Substitutions in a nanobody modelled against Protein HMF1

The target is Protein HMF1 from Saccharomycetales: MVQTVTWKDVEQQGNPLLSPAVKSNGHVFTSGCLGTDKNGKIPESLVEQTENAIRNLQKVLETSGSSLDKVLKVLLFISDASFVGEVNKVYGKYFKSKPSRSCVVVGFPNKAVKVEIECVAEFLPLSAKL

The starting nanobody, numbered sequentially like the target, is: QVQLQESGGGLVQAGGSLRLSCAASGGTSSIVEMGWFRQAPGKEREFVAASMWKAPITYYADSVRGRFTISRDNAKNTVYLEMNSLKPEDTAVYYCAARALFPIGIGIKEEKVFWGQGTQVTVSS

Backbone model:
Amino acid sequence: MVQTVTWKDVEQQGNPLLSPAVKSNGHVFTSGCLGTDKNGKIPESLVEQTENAIRNLQKVLETSGSSLDKVLKVLLFISDASFVGEVNKVYGKYFKSKPSRSCVVVGFPNKAVKVEIECVAEFLPLSAKL
Amino acid sequence: QVQLQESGGGLVQAGGSLRLSCAASGGTSSIVEMGWFRQAPGKEREFVAASMWKAPITYYADSVRGRFTISRDNAKNTVYLEMNSLKPEDTAVYYCAARALFPIGIGIKEEKVFWGQGTQVTVSS
């Protein structure tokens, strides 16, 4: 059965055309998370955007009953190839489980965006424990 | 340490209703899911119902779907199980459970499951 996590559940304004996450068959599929701060603003710093994006992803996962260490697959989007090294330094602090990943350079609709991250993660709800 | 205290168990006739409560204390900010299990004499413990803590997403065992309703009161750190149309086969000790995620490093959480002491529900025919 498919269950939807709402923008209200993650305490964000969000985009009414999509959900922050969808849950099905022991998996969580997230939308892309940007490097927005608690006020919804995107800082200039690449490091700050990367940390914010990962923390925003973490909140979505935890609201969904999962966690960063349960991530199976990551899609990482950056706006410039030169960002890879610095982004990887931050990324490696958070993704200790070393999930599978693709990283690609893209154009973002908002020019201020340098990093966007999404994932597929697993979760083990109480119903699966015994 | 999360501590769980159940209440509301007792004796009820078949077709009757009962409401269980489970109040959580200690480390409750780490809770992501709460729910109920039951164990009848001579049987293994089985899942009954659960609710995510930060989203209104609920799960039910097939045997109780449509008869039992789980709900939560986040302000009181309490989960409820409303049991309607009770049958003798619902007789069991009902255990509250909480699934929690505790920080143990940057981006790393440790998952723990905490259990209550159980409350007896007896449905007479």
């Amino acid at each position: 059965m498919v269950q939807t996590v709402t923008w209200k559940d993650v305490e964000q304004q969000g985009n009414p055309l999509l959900s922050p996450a969808v849950k099905s068959n022991g998996h969580v599929f997230t939308s892309g998370c940007l490097g927005t701060d608690k006020n919804g603003k995107i800082p200039e710093s690449l490091v700050e955007q990367t940390e914010n994006a990962i923390r925003n992803l973490q909140k979505v996962l935890e609201t969904s009953g999962s966690s960063l260490d349960k991530v199976l697959k990551v899609l990482l989007f950056i706006s410039d190839a030169s960002f890879v090294g610095e982004v990887n330094k931050v990324y490696g602090k958070y993704f200790k489980s070393k999930p599978s990943r693709s990283c690609v350079v893209v154009g973002f609709p908002n020019k201020a965006v340098k990093v966007e991250i999404e994932c597929v993660a697993e979760f083990l709800p109480l119903s699966a424990k015994l | 340490q999360v501590q769980l205290q159940e209440s509301g168990g007792g004796l009820v006739q078949a077709g009757g209703s009962l409401r269980l409560s489970c109040a959580a204390s200690g480390g409750t900010s780490s809770i992501v899911e709460m729910g109920w299990f039951r164990q009848a004499p001579g049987k293994e413990r089985e899942f009954v119902a659960a609710s995510m803590w930060k989203a209104p997403i609920t799960y039910y065992a097939d045997s109780v779907r449509g008869r039992f309703t789980i709900s939560r009161d986040n302000a009181k750190n309490t989960v409820y199980l409303e049991m309607n149309s009770l049958k003798p086969e619902d007789t069991a000790v009902y255990y509250c459970a909480a699934r929690a995620l505790f920080p143990i490093g940057i981006g790393i959480k440790e998952e723990k499951v905490f259990w209550g002491q159980g409350t007896q529900v007896t449905v007479s025919s």

None of these binders has been made or assayed, and all structures and binding effects are computed predictions.

The first mutant combines P56S in CDR2 with I106R and G107E in CDR3 and is predicted to bind better than the starting nanobody. Packing against target K93 and Y94 passes from binder I106 to the new E107, while position 56 still only grazes target D9. A glutamate may suit this lysine-bearing patch, although no substitution is tested alone. This mutant becomes the parent, the design on which further mutants are built and against which they are judged.

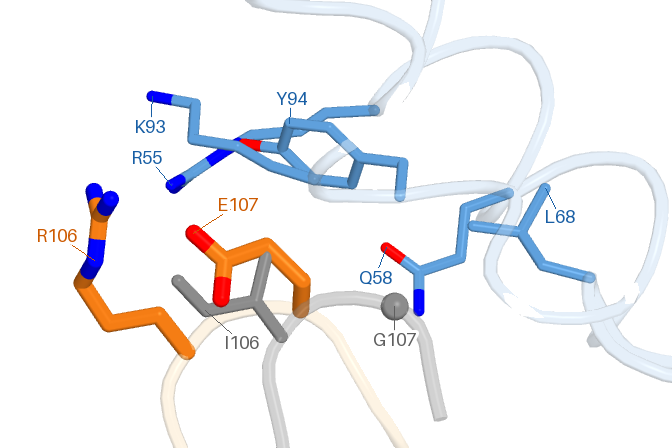
G107E and I106R near target Q58, K93 and Y94, with old side chains in gray, new ones in orange and target residues in blue. In every panel, a dashed line is a polar contact in that particular model; some don't hold up in repeat predictions, and the text doesn't count them.

With V32F, M34G and G35F in CDR1, the modelled interface deteriorates sharply. The original residues only brush target E62 or L126, and the mutant cannot be placed reliably on the target. Removing an inward-facing methionine and adding two aromatic rings may disturb the nanobody's own fold.

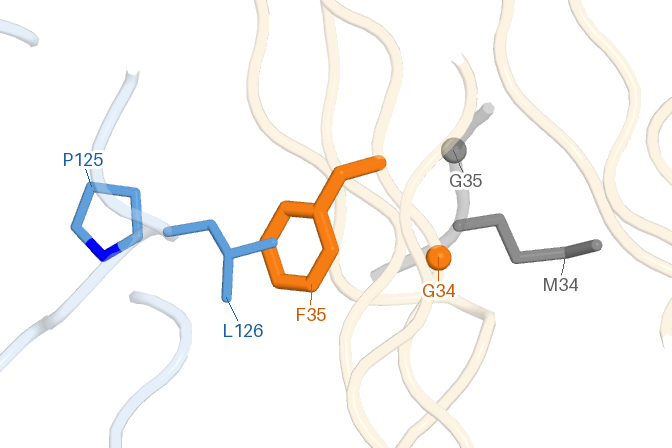
G35F and M34G beside target P125 and L126.

R99F in CDR3 is computed to be unfavorable. The arginine hydrogen-bonds to the backbone of target G65 and rests against L126, whereas the phenylalanine lies against target K129, which loses its salt bridge to binder E111. The position appears to benefit from a hydrogen-bond donor, which a phenyl ring lacks.

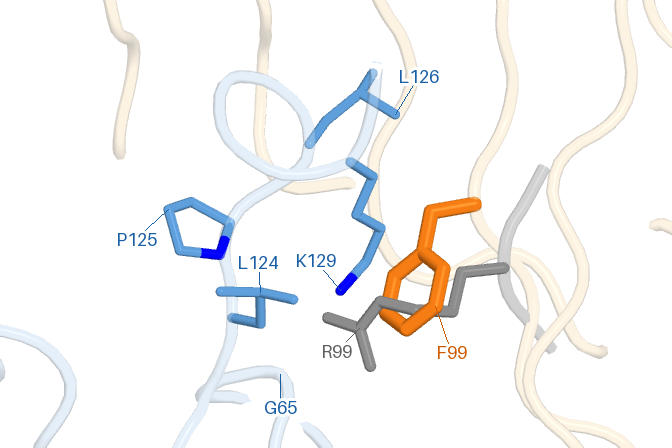
R99F with target G65, L126 and K129.

The mutant carrying Y59T, K109R and V113K is predicted to bind far better and becomes the parent. Binder R109 keeps the salt bridge to target E62, adds packing against S67 and bonds through its backbone to D69. The smaller T59 retains a hydrogen bond to target Q3 but not to K23, and position 113 moves from target K129 to L126. Binder R106 gains a backbone hydrogen bond to target Q58, while binder E111 loses its salt bridge. The broader reach of arginine at 109 is a plausible contributor, but the gain belongs to the set.

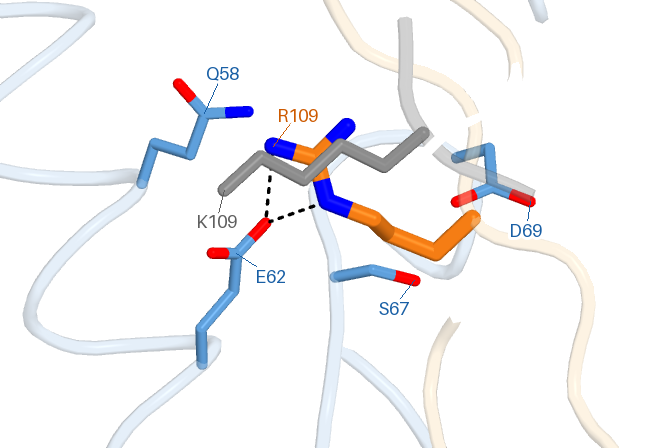
K109R among target Q58, E62, S67 and D69.

Together, E33D, L101T and I108V weaken the modelled interaction. Binder D33 still bonds to the backbone of target L126 but no longer lies against P125, and T101 and V108 lose hold of target S66 and D69, respectively. The smaller side chains seem to fall short of their partners, and new bonds from binder K113 to the target backbone do not compensate.

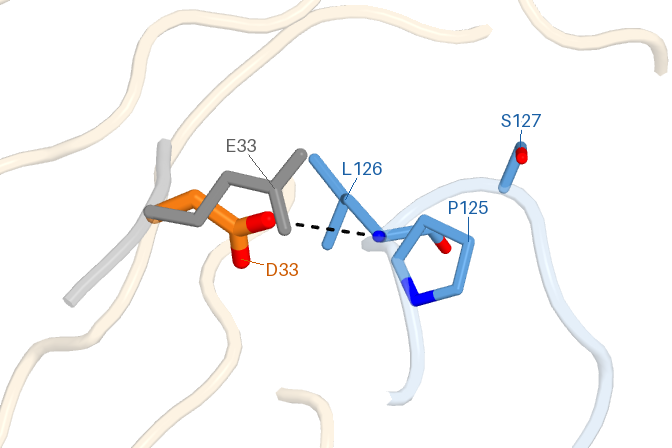
E33D next to target P125, L126 and S127.

The combination of I57L, T59D and R109T is predicted to be damaging. Binder T109 hydrogen-bonds to target S67 and D69 but gives up the salt bridge with E62. In CDR2, L57 loses contact with target V5, and D59 bonds to target S127 instead of Q3. Neutral hydrogen bonds may be a poor replacement for the charge pair, though the CDR2 changes could also be responsible.

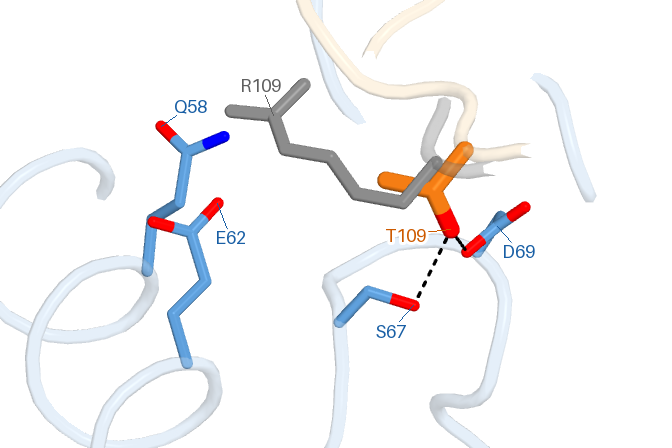
R109T with target Q58, E62, S67 and D69.

A mutant with E33D, I57V and I108S is predicted to bind much worse. Binder D33 only skims target P125 and L126, without the backbone hydrogen bond. V57 keeps target Q3 but loses T4 and V5, and S108 comes away from target D69. Binder V32, F47 and K54 also lose packing, which suggests that shortening several side chains at once loosens the wider interface.

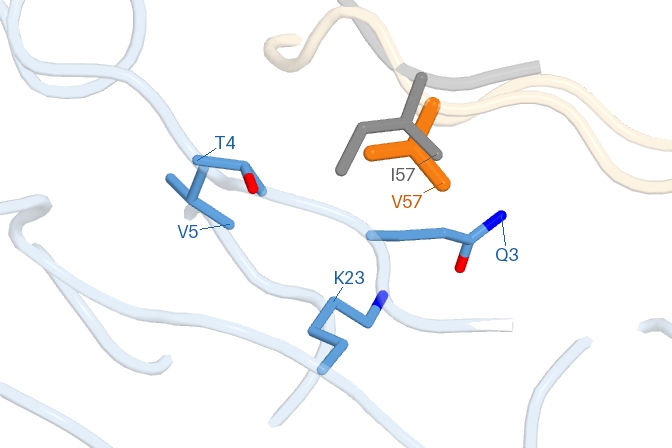
I57V near target Q3, T4, V5 and K23.

G105D alone strengthens the modelled interaction and is carried into the new parent. Neither glycine nor aspartate at this CDR3 position touches the target consistently, so direct contact does not explain the gain. Nearby, however, binder R106 gains packing against target K93, and binder E107 against target D69 and F95. Replacing a flexible glycine may favor a loop shape that presents these neighbors better.

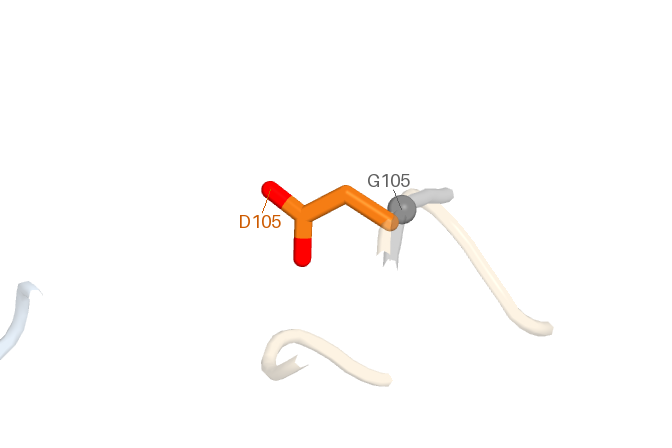
G105D, with no target residue near enough to be drawn.

The substitutions E33N, A50N and R106G are computed to be strongly unfavorable. Binder N50 still sits against target L126, but N33 loses the hydrogen bond to that residue's backbone. G106 gives up the contacts with target Q58, K93 and Y94, and the adjacent E107 loses some packing. The size of the loss may reflect simultaneous damage to the CDR1 and CDR3 contacts.

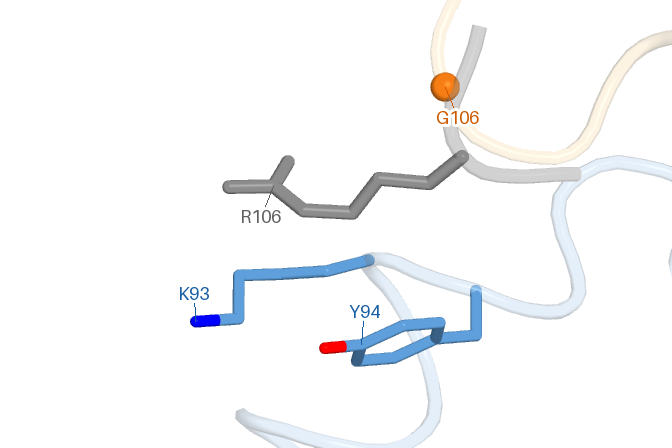
R106G beside target K93 and Y94.

With S56K, I57L and E107R, the modelled interaction gets much weaker. The two CDR2 positions keep their contacts with target D9 and Q3. In the parent, E107 nestles among target L68, D69 and Y94 to K96 and accepts hydrogen bonds from K96 and S97. Arginine loses these bonds and brings a positive charge close to target K93, while binder R106 approaches target R55. Charge repulsion is therefore a likely contributor.

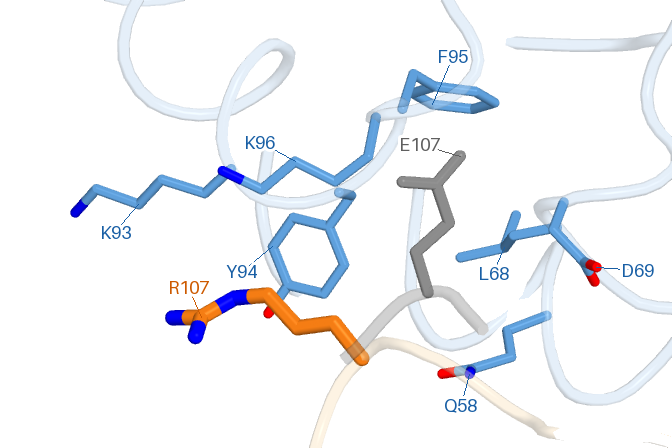
E107R among target Q58, D69, K93, Y94 and K96.

The I57P, A97G and I108L mutant is predicted to bind worse. Binder P57 and L108 preserve the contacts with target Q3 and D69, but G97 hardly reaches target L126, and binder F47 and A50 also lose their packing against it. A looser pocket around this leucine seems to outweigh new hydrogen bonds from CDR2 to target Q3 and D9.

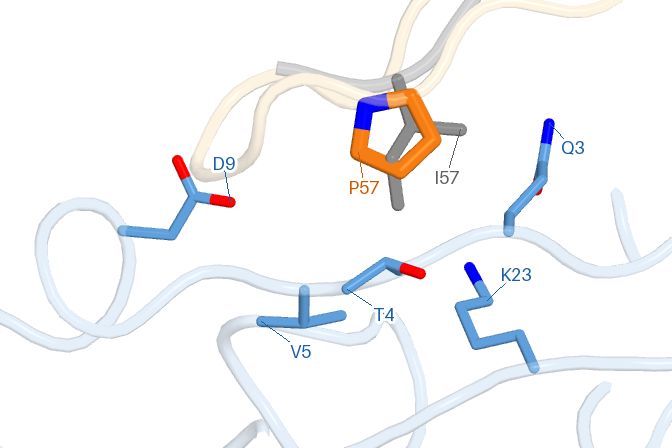
I57P with target Q3, T4, V5, D9 and K23.

I108P by itself is predicted to be highly damaging. The proline still touches target D69, but binder R106 loses its backbone bond to target Q58 and its packing against K93 and Y94. Proline restricts the backbone and removes an amide hydrogen, so it probably reshapes CDR3 and displaces a residue two positions away.

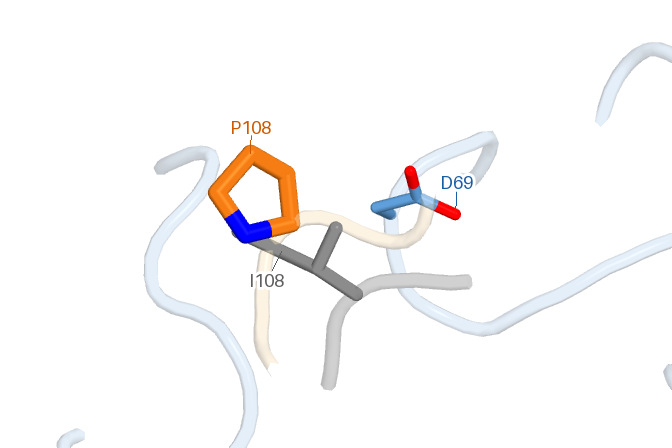
I108P next to target D69.

L101A is predicted to be tolerated, with binding about unchanged, and the parent is retained. The alanine loses the leucine's contact with target S66, while binder E111 gains packing against target K70. Either the leucine contributes little or the new contact offsets its loss.

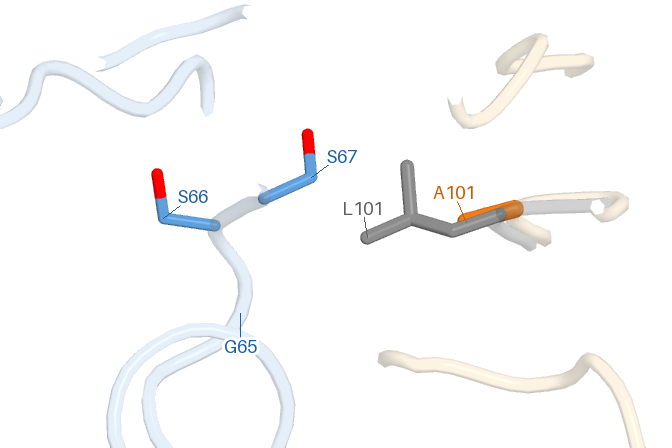
L101A near target G65, S66 and S67.

When A55Y, I57Q and R106L are combined, the modelled interface deteriorates greatly. Binder Y55 and Q57 both gain hydrogen bonds to target K23, and L106 keeps target Q58 and Y94 but loses K93. Binder S56, A97 and L101 lose their hold on target D9, L126 and S66, respectively. The new bonds may come at the expense of the overall fit.

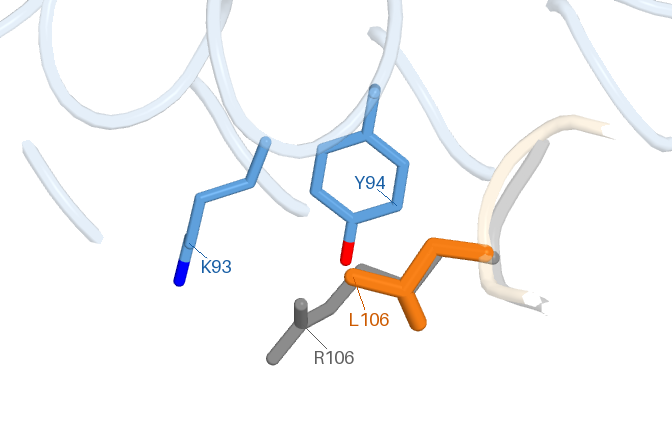
R106L beside target K93 and Y94.

The set M34E, S56Y and I108T is computed to be very unfavorable. Binder Y56 loses the backbone hydrogen bond to target D9, T108 leaves target D69, and R106 no longer bonds to target Q58. Position 34 remains marginal to the interface, so any harm there may come from placing a charge in the nanobody's core.

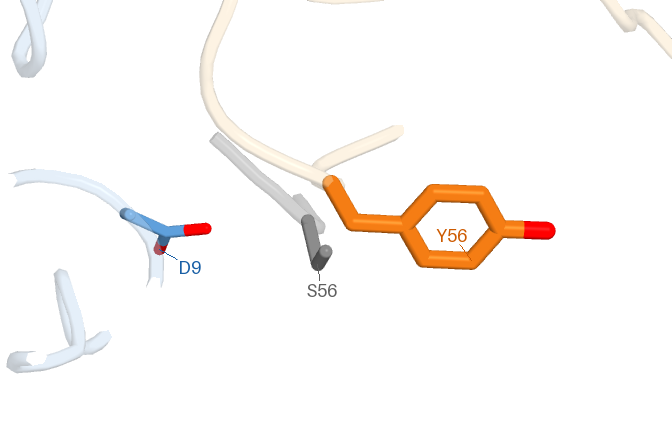
S56Y next to target D9.

R99L, L101K and E107P jointly make the modelled interaction weaker. Binder L99 stays against target L124 and L126 but cannot form the arginine's bonds to the backbone of G65 and L124, although binder K101 takes over the one to G65. P107 touches only target K96 and lacks the glutamate's hydrogen bonds. The lost polar contacts are a plausible cause.

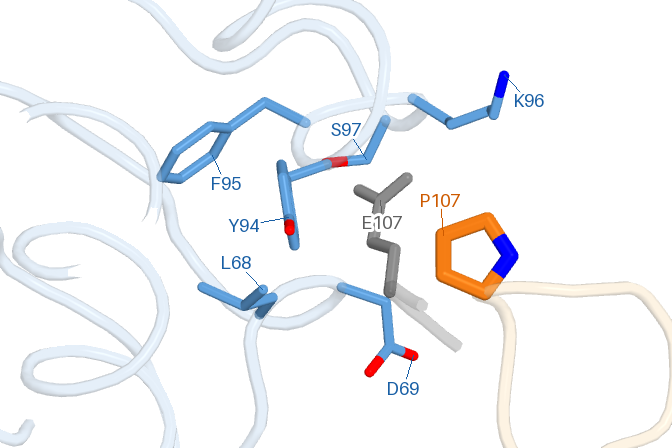
E107P among target L68, D69 and Y94 to S97.

A mutant bearing A55P, E107G and R109Y is predicted to bind far worse. No dependable bound arrangement emerges, so its contacts are unknown. The substitutions remove both the hydrogen-bonding side chain of binder E107 and the charge that pairs with target E62, which could explain the result, though the proline may also distort CDR2.

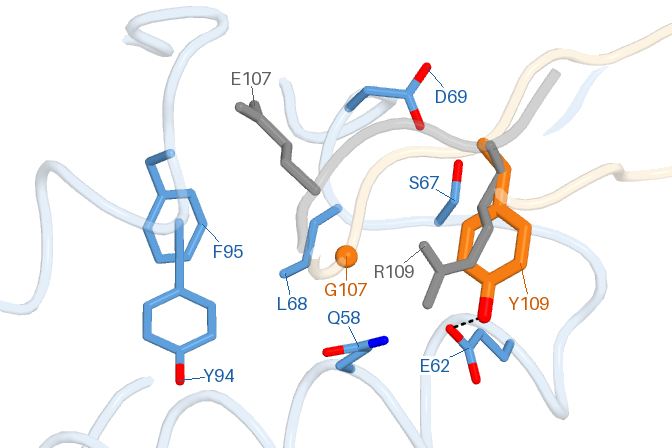
E107G and R109Y with target E62, S67, D69, Y94 and F95.

The best design carries P56S, Y59T, G105D, I106R, G107E, K109R and V113K. It is predicted to bind far better than the starting nanobody, and its interface is modelled with confidence.

Its sequence is: QVQLQESGGGLVQAGGSLRLSCAASGGTSSIVEMGWFRQAPGKEREFVAASMWKASITTYADSVRGRFTISRDNAKNTVYLEMNSLKPEDTAVYYCAARALFPIDREIREEKKFWGQGTQVTVSS

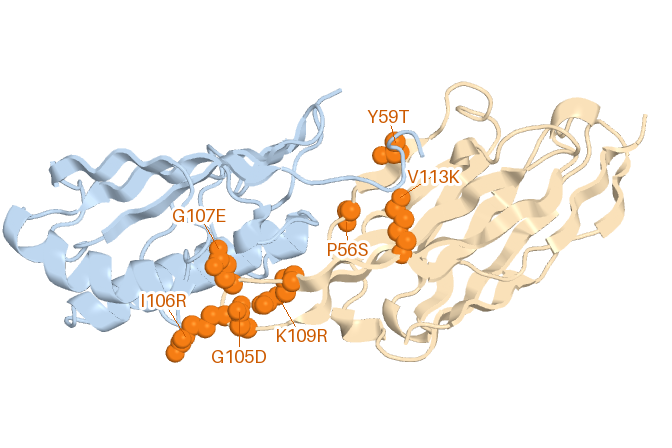
The whole final complex, with the target in pale blue, the binder in pale orange and side chains that differ from the start as orange spheres.

Against this target, the predictions favor a CDR3 with well-placed charges. Glutamate at binder position 107 bonds to target K96 and S97, arginine at 109 pairs with target E62, and arginine at 106 lies along target K93 and Y94. These preferences come from combined substitutions, whereas single substitutions support aspartate over glycine at 105 and arginine over phenylalanine at 99, where the side chain bonds to the target backbone. Isoleucine at 108 maintains contact with target D69, and position 101 tolerates alanine.

The predictions also favor keeping target L126 enclosed by binder F37, F47, A50, A97, R99 and K113, with glutamate at 33 reaching its backbone. In CDR2, the favored design uses small polar residues at 56 and 59 and isoleucine at 57 to meet target D9 and Q3. The clearest substitution to avoid is proline at binder position 108. On the weaker evidence of combined mutants, the predictions also disfavor a positive charge at 107, loss of the positive charge at 106 or 109, shorter side chains at 33, 97 or 108, and drastic changes at 34 and 35.